A lone arginine is the only positively charged residue at this site on a titin-like protein from Neoptera. It shares the site with several acidic residues and with loops carrying proline and other hydrophobic side chains. The binder is a nanobody, and numbering runs sequentially along each chain.

Target: MANISVSAPEIQEVLPKVTPLKDIVVNEGQPAAFRAQVTGKPVPKVSWYREGALIPTSPDFQMSFEGTTASLVLNTTYEEDSGLFTLRAVNSAGQVESTARLTVKSKD

Starting binder and first lead: QVQLVESGGGLVQAGGSLRLSCAASGFTSSIKSTAWYRQAPGKEREWVAAIRLRDGSTKYADSVKGRFTISRDNAKNTVYLQMNSLKPEDTAVYYCYVYSRLFYWGQGTQVTVSA

Predicted structure:
Amino acid sequence: MANISVSAPEIQEVLPKVTPLKDIVVNEGQPAAFRAQVTGKPVPKVSWYREGALIPTSPDFQMSFEGTTASLVLNTTYEEDSGLFTLRAVNSAGQVESTARLTVKSKD
Amino acid sequence: QVQLVESGGGLVQAGGSLRLSCAASGFTSSIKSTAWYRQAPGKEREWVAAIRLRDGSTKYADSVKGRFTISRDNAKNTVYLQMNSLKPEDTAVYYCYVYSRLFYWGQGTQVTVSA
Repeated sequence: MANISVSAPEIQEVLPKVTPLKDIVVNEGQPAAFRAQVTGKPVPKVSWYREGALIPTSPDFQMSFEGTTASLVLNTTYEEDSGLFTLRAVNSAGQVESTARLTVKSKD
Repeated sequence: QVQLVESGGGLVQAGGSLRLSCAASGFTSSIKSTAWYRQAPGKEREWVAAIRLRDGSTKYADSVKGRFTISRDNAKNTVYLQMNSLKPEDTAVYYCYVYSRLFYWGQGTQVTVSA
């Protein structure tokens, strides 16, 4: 009996879902935070990228995933922090990404 | 080619001091911040100290506050970590990190603190 791919094993897993990130505009020196709701079965692993590069945890880029909320926080922004930020959520069912732009305006 | 060259690691008795250096070269974009991370055997790499170049602000992990000082010599494009009052739990490979257009890592320098 050819049971197609919609059989029982796939029913137990849920592809990650990520609420879309929103673009952020801030003045230099102000904090900025990207937040998204991330769900899936098994619970996804999340990672953050800036301009395609994986972001390490640091005082520049503080990351957390509490409950269903994934966060990337820049406590103090500089104009050069501007660029595209991507959240990637991955589990055994697949992966999903959301990308948004941070624009940090100079004080002048 | 971007290069980060760490030096200054070694073996030291508890209570002693070491000064790590990281010489940065080959960057075509401005350096935004520099930092030191460390990785002890069997542990994940952890952030230790950072300095942002624009305003010189510094931050430290709680485990090293008051004992370690990060500094930068802009003329030599070199970042330092002065480590005082060293403890055996400070034993780790210490890695230089630079945030510029991308994220850059050195190969690490071993620090061993004996009781």

Every binding verdict here comes from evaluating predicted structures, so neither structures nor outcomes are measured.

## Y99→A

Problem: Does the binder attach better after Y99→A in CDR3?

Solution: No, it is predicted to attach less well. The tyrosine rests against target D60 and F61 and hydrogen-bonds to D81. Alanine has neither ring nor hydroxyl, and the variant cannot be placed reliably on the target.

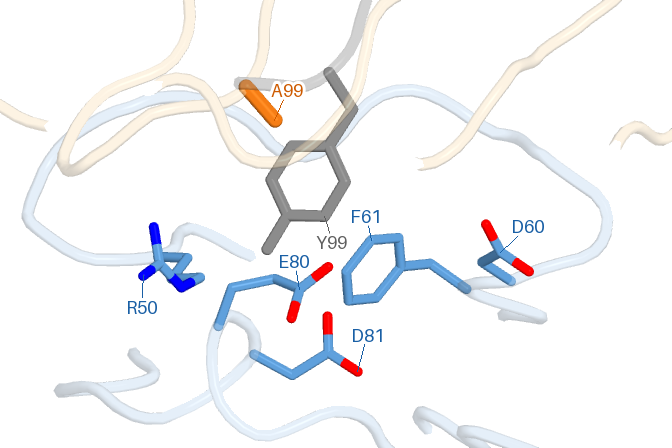
Y99→A near target R50, D60, F61, E80 and D81, with the old side chain gray, the new one orange and target residues blue. Each close-up shows one of several predicted models, with close polar atoms joined by dashes; the text counts only contacts that most of the models share.

## S57→K and F103→A

Problem: Can a variant with S57→K in CDR2 and F103→A in CDR3 out-bind the current lead?

Solution: No, its predicted binding falls short, and its pose is uncertain. Binder S57 has no lasting contact, whereas F103 covers target R50, A53, L54, I55, P56 and F61. Losing the ring is the likelier cause, though the substitutions are not separated.

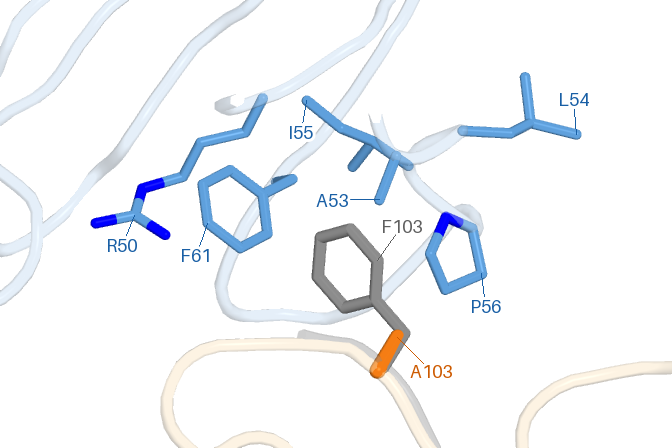
F103→A, overlaid on the earlier pose, with target R50, A53 to P56 and F61.

## S33→T and R101→W

Problem: How does affinity compare with the current lead's after S33→T in CDR1 and R101→W in CDR3?

Solution: Predicted affinity is far higher, and this variant becomes the lead. Threonine keeps serine's hydrogen bond to target D60 and adds packing there. Tryptophan keeps the backbone hydrogen bond to target R50 and adds packing against R50 and E51. Either or both could explain the gain.

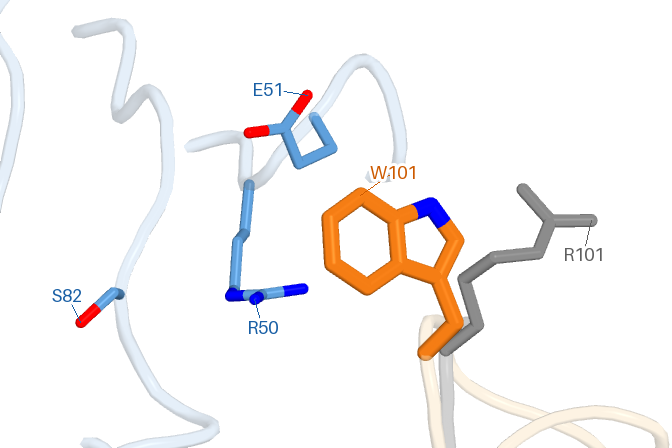
R101→W with target R50, E51 and S82.

## A50→W

Problem: Does A50→W in CDR2 hurt binding?

Solution: No, it is predicted to help greatly and is carried forward. Alanine reaches only target P59, while tryptophan lies against P59 and D60 and hydrogen-bonds to D60. Its broad ring and NH donor appear well suited to a proline beside an aspartate. Binder K32 also gains a salt bridge to target D81.

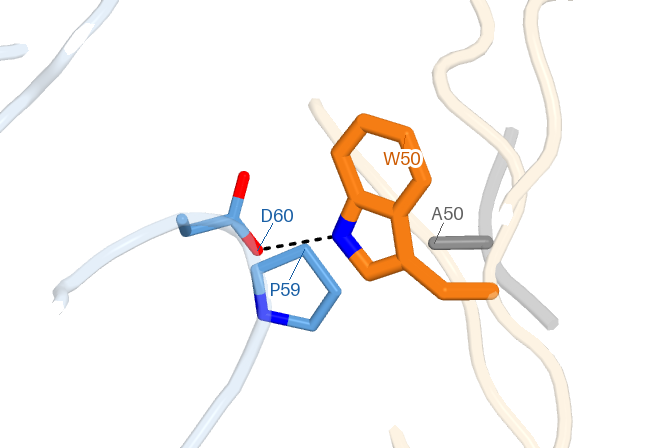
A50→W with target P59 and D60.

## S57→V

Problem: Would you expect S57→V in CDR2 to destabilise the complex?

Solution: No, computed stability is about the same, and the lead stands. Neither side chain makes steady contact with the target, although binder L102 picks up packing against target R50.

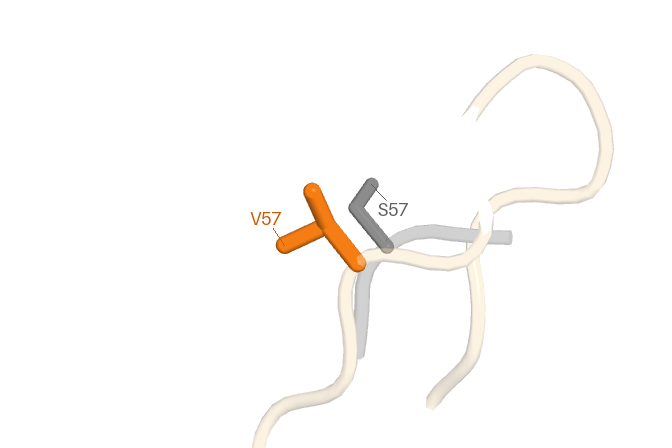
S57→V, with no target residue close enough to draw.

## L53→Y

Problem: Does L53→Y in CDR2 make the binder attach better?

Solution: No, it is predicted to attach about as before, so leucine stays. Neither residue engages the target consistently, which probably leaves the added ring nothing to contribute.

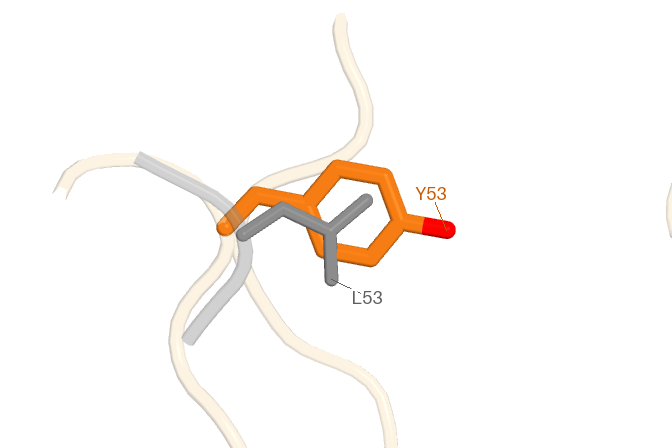
L53→Y, with no target residue nearby to show.

## S30→Y

Problem: Can the CDR1 variant S30→Y out-bind the current lead?

Solution: No, it ties in the prediction and is set aside. Serine grazes target E80, while tyrosine leans on target Y78. Binder R52 loses its hydrogen bond to that same Y78, so gains and losses may cancel.

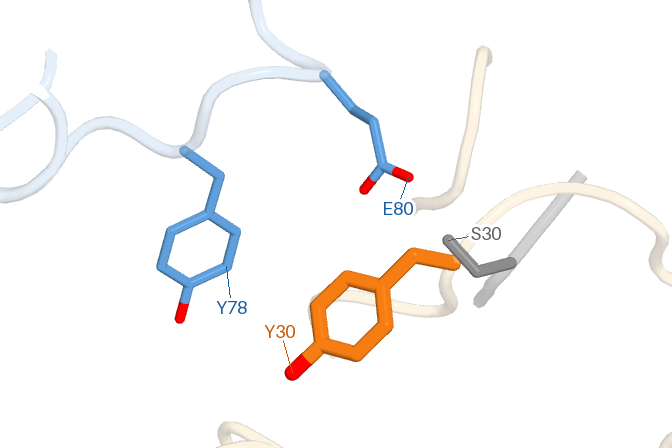
S30→Y with target Y78 and E80.

## R54→Y

Problem: How does R54→Y in CDR2 compare with the current lead in affinity?

Solution: Predicted affinity matches closely, and the lead is unchanged. Arginine forms salt bridges with target E28 and E80 and packs against Y78, which tyrosine only brushes. The bridges seem dispensable, or new packing by binder K32 and L102 may compensate.

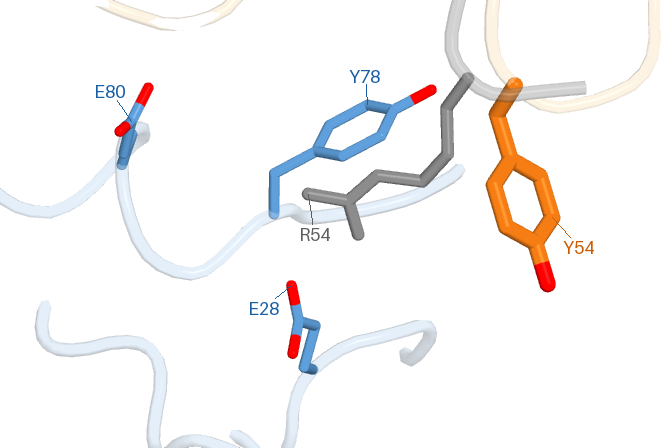
R54→Y with target E28, Y78 and E80.

## F103→V

Problem: Is F103→V in CDR3 harmful to binding?

Solution: Yes, predicted binding suffers badly, so phenylalanine stays. Its ring spans target R50, A53 to P56 and F61, while valine reaches only P56. A small hydrophobic side chain apparently cannot cover this largely nonpolar patch.

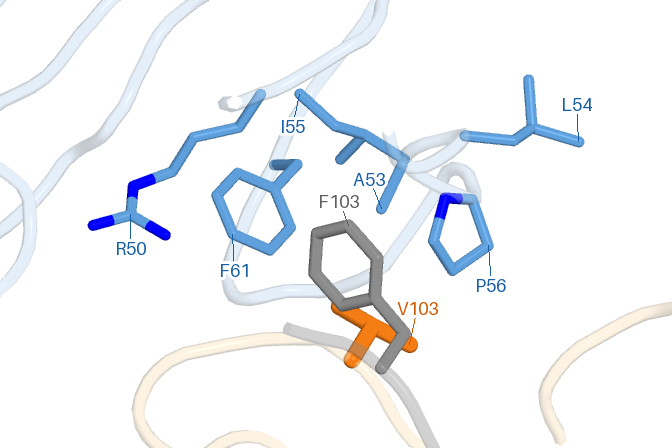
F103→V with target R50, A53 to P56 and F61.

## T34→V and W50→A

Problem: Should T34→V in CDR1 with W50→A in CDR2 destabilise the complex?

Solution: Yes, the modelled complex is far less stable, and neither is kept. Binder position 34 has no steady contact either way, while alanine gives up tryptophan's hold on target P59 and D60. The earlier gain from A50→W alone points to the missing tryptophan.

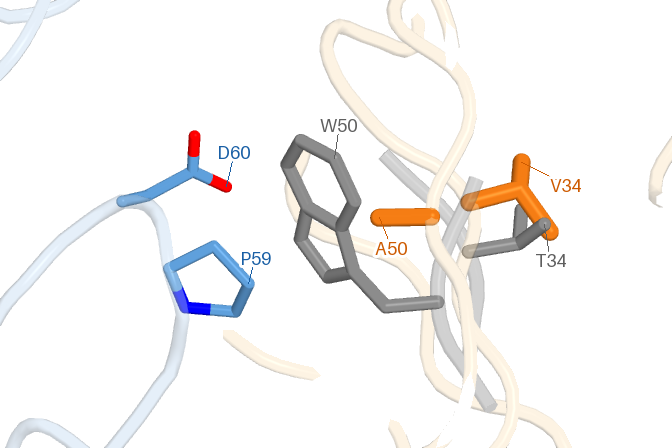
W50→A and T34→V with target P59 and D60.

## W50→P and R54→H

Problem: Does the binder attach better with W50→P and R54→H, both in CDR2?

Solution: No, it is predicted to attach far less well, and the lead stands. Proline still meets target P59 but misses D60. Histidine keeps the packing against target Y78 but loses arginine's salt bridges. Since R54→Y loses those at little cost, position 50 is the stronger suspect.

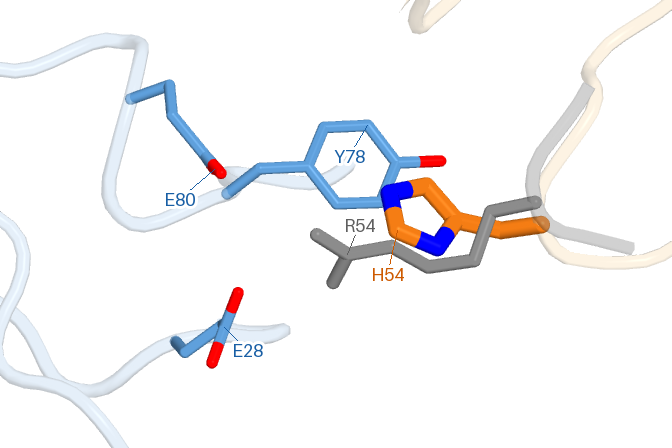
R54→H with target E28, Y78 and E80.

## Y99→W

Problem: Can Y99→W in CDR3 beat the current lead?

Solution: No, its computed binding falls far short, so tyrosine stays. Tryptophan lies against target D60, F61 and D81 but lacks tyrosine's hydrogen bond to D81 and its packing against R50. Extra ring area seems a poor substitute.

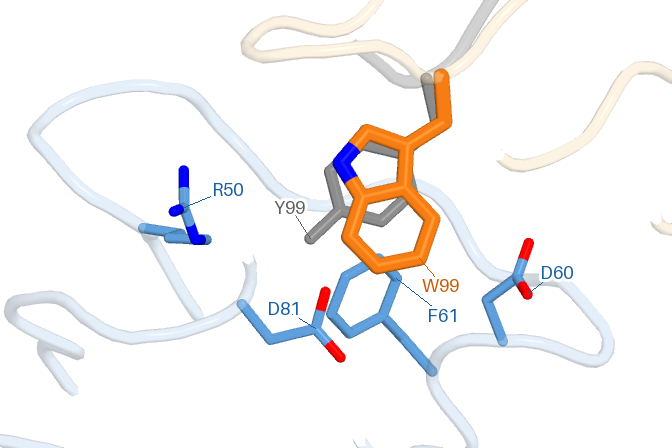
Y99→W with target R50, D60, F61 and D81.

## F103→W

Problem: Where does F103→W in CDR3 leave affinity relative to the current lead?

Solution: Predicted affinity is far lower, and the variant is dropped. Both rings touch the same target residues, so their contacts do not explain the loss. The larger ring may fit awkwardly, as neighbouring binder L102 loses its packing against target A53.

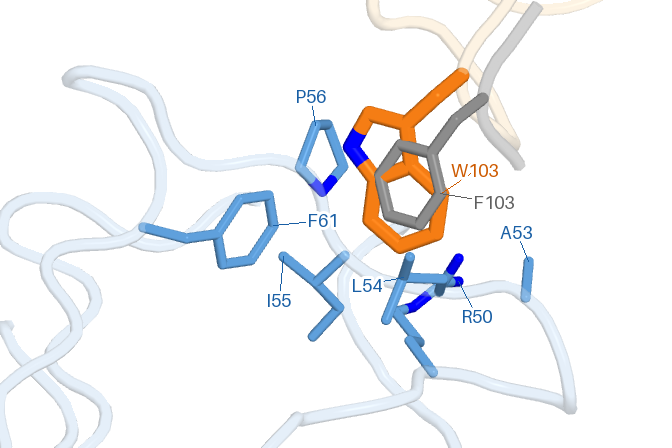
F103→W with target R50, A53 to P56 and F61.

## Y99→F

Problem: Does binding suffer with Y99→F in CDR3?

Solution: Yes, predicted binding drops sharply, and the lead stands. The ring still meets target D60 and F61, but the hydrogen bond to D81 and the packing against R50 disappear. Only the hydroxyl is removed, which strongly suggests that it anchors this residue.

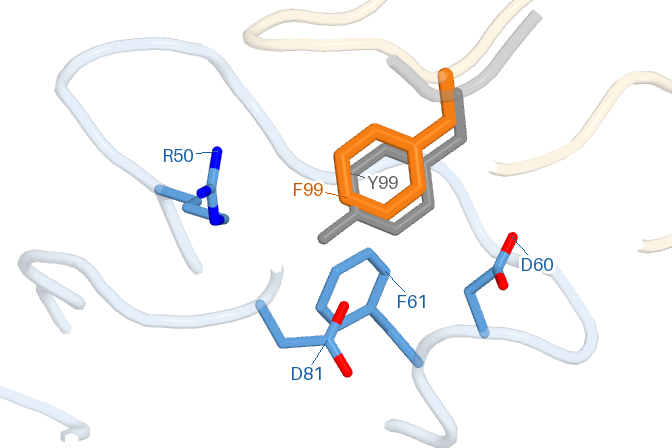
Y99→F with target R50, D60, F61 and D81.

## S30→G

Problem: Is S30→G in CDR1 likely to destabilise the complex?

Solution: No, predicted stability hardly changes, and serine stays. It only skims target E80, so glycine, which makes no steady contact, probably gives up little.

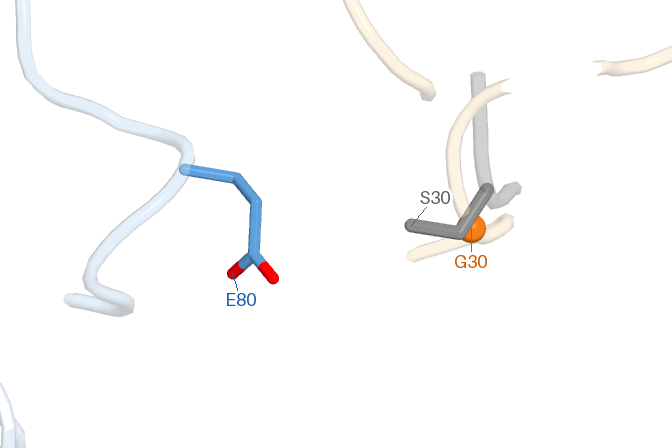
S30→G with target E80.

## Y99→E

Problem: Does attachment improve after Y99→E in CDR3?

Solution: No, it is predicted to be far weaker, and the variant is discarded. Glutamate still touches target F61 but loses the hydrogen bond to D81 and brings negative charge close to D60 and D81. Repulsion probably compounds the loss of tyrosine.

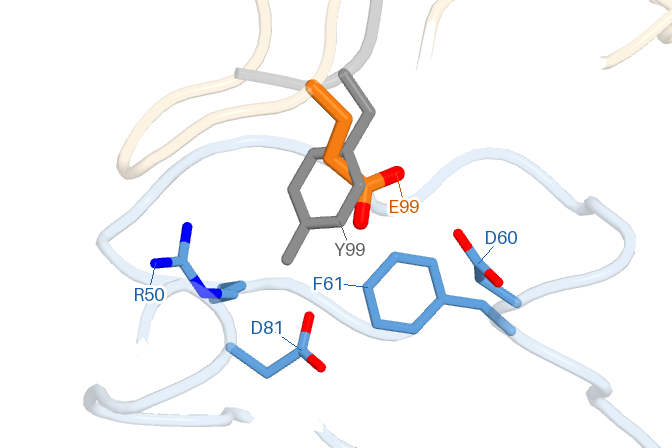
Y99→E with target R50, D60, F61 and D81.

## W101→R

Problem: Can W101→R, restoring the original CDR3 residue, out-bind the current lead?

Solution: No, it is predicted to fall far short, so tryptophan stays. The backbone hydrogen bond to target R50 survives, but packing against R50 and E51 goes. Because binder T33 remains, this variant shows that W101 contributes in its own right.

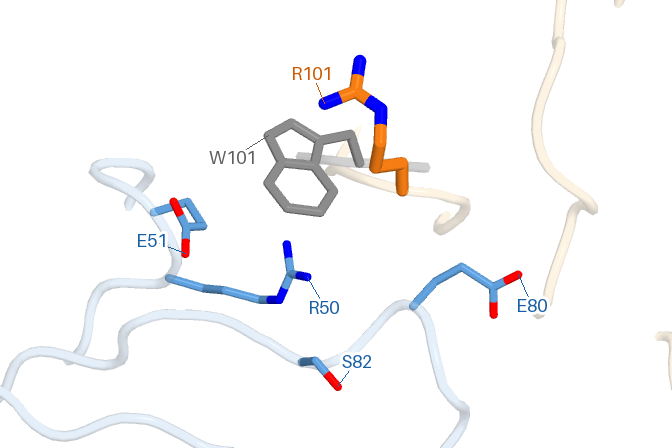
W101→R with target R50, E51, E80 and S82.

## L102→G

Problem: How does the affinity of the CDR3 variant L102→G compare with the current lead's?

Solution: It is predicted to outperform the lead and replaces it. Leucine rests on target A53, whereas glycine only grazes R50, so local contacts do not explain the gain. Glycine may let the binder settle differently. Binder S30 gains a hydrogen bond to target E80, and binder K32 gains a salt bridge to target D60 while escaping the positive charge of target R50, though some other hydrogen bonds are lost.

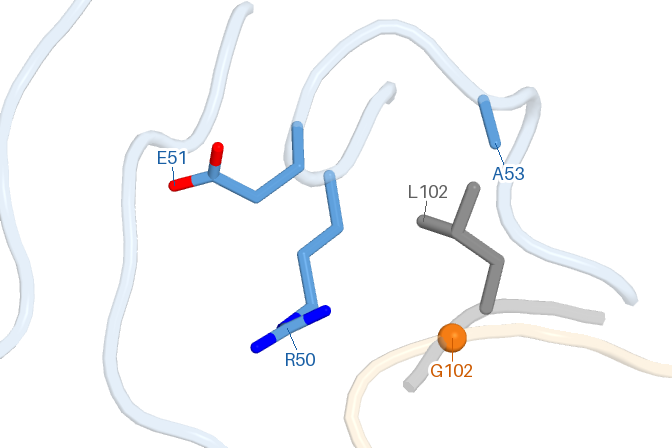
L102→G with target R50, E51 and A53.

## The resulting design

The best design carries S33→T, A50→W, R101→W and L102→G. It is predicted to bind far better than the start, with a confidently modelled interface.

Final binder: QVQLVESGGGLVQAGGSLRLSCAASGFTSSIKTTAWYRQAPGKEREWVAWIRLRDGSTKYADSVKGRFTISRDNAKNTVYLQMNSLKPEDTAVYYCYVYSWGFYWGQGTQVTVSA

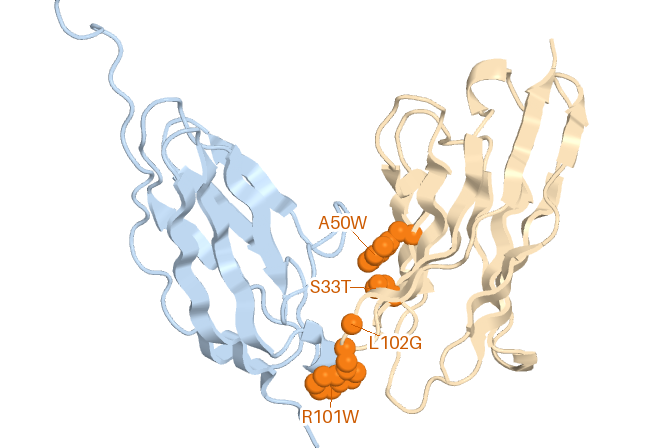
The whole final complex, with the target pale blue, the binder pale orange and side chains that differ from the start as orange spheres.

## What this target wants

The predictions favor specific aromatic residues at four binder positions. Tryptophan at 50 covers target P59 and hydrogen-bonds to D60. Tyrosine at 99 sets its ring against target D60 and F61 and offers its hydroxyl to D81. Tryptophan at 101 adds packing, against target E79 and E80 in the final model, to a backbone hydrogen bond with R50. Phenylalanine at 103 fits the patch around target I55, P56 and F61.

They also favor glycine at binder position 102. Threonine at 33 suits target D60, although its separate contribution is untested. The single substitutions tried at binder positions 30, 53, 54 and 57 make little difference.

For predicted binding, avoid replacing the tryptophans at 50 and 101, shrinking or enlarging the side chain at 103, and removing the hydroxyl or adding negative charge at 99. Even exchanging one aromatic residue for another is costly at 99 and 103.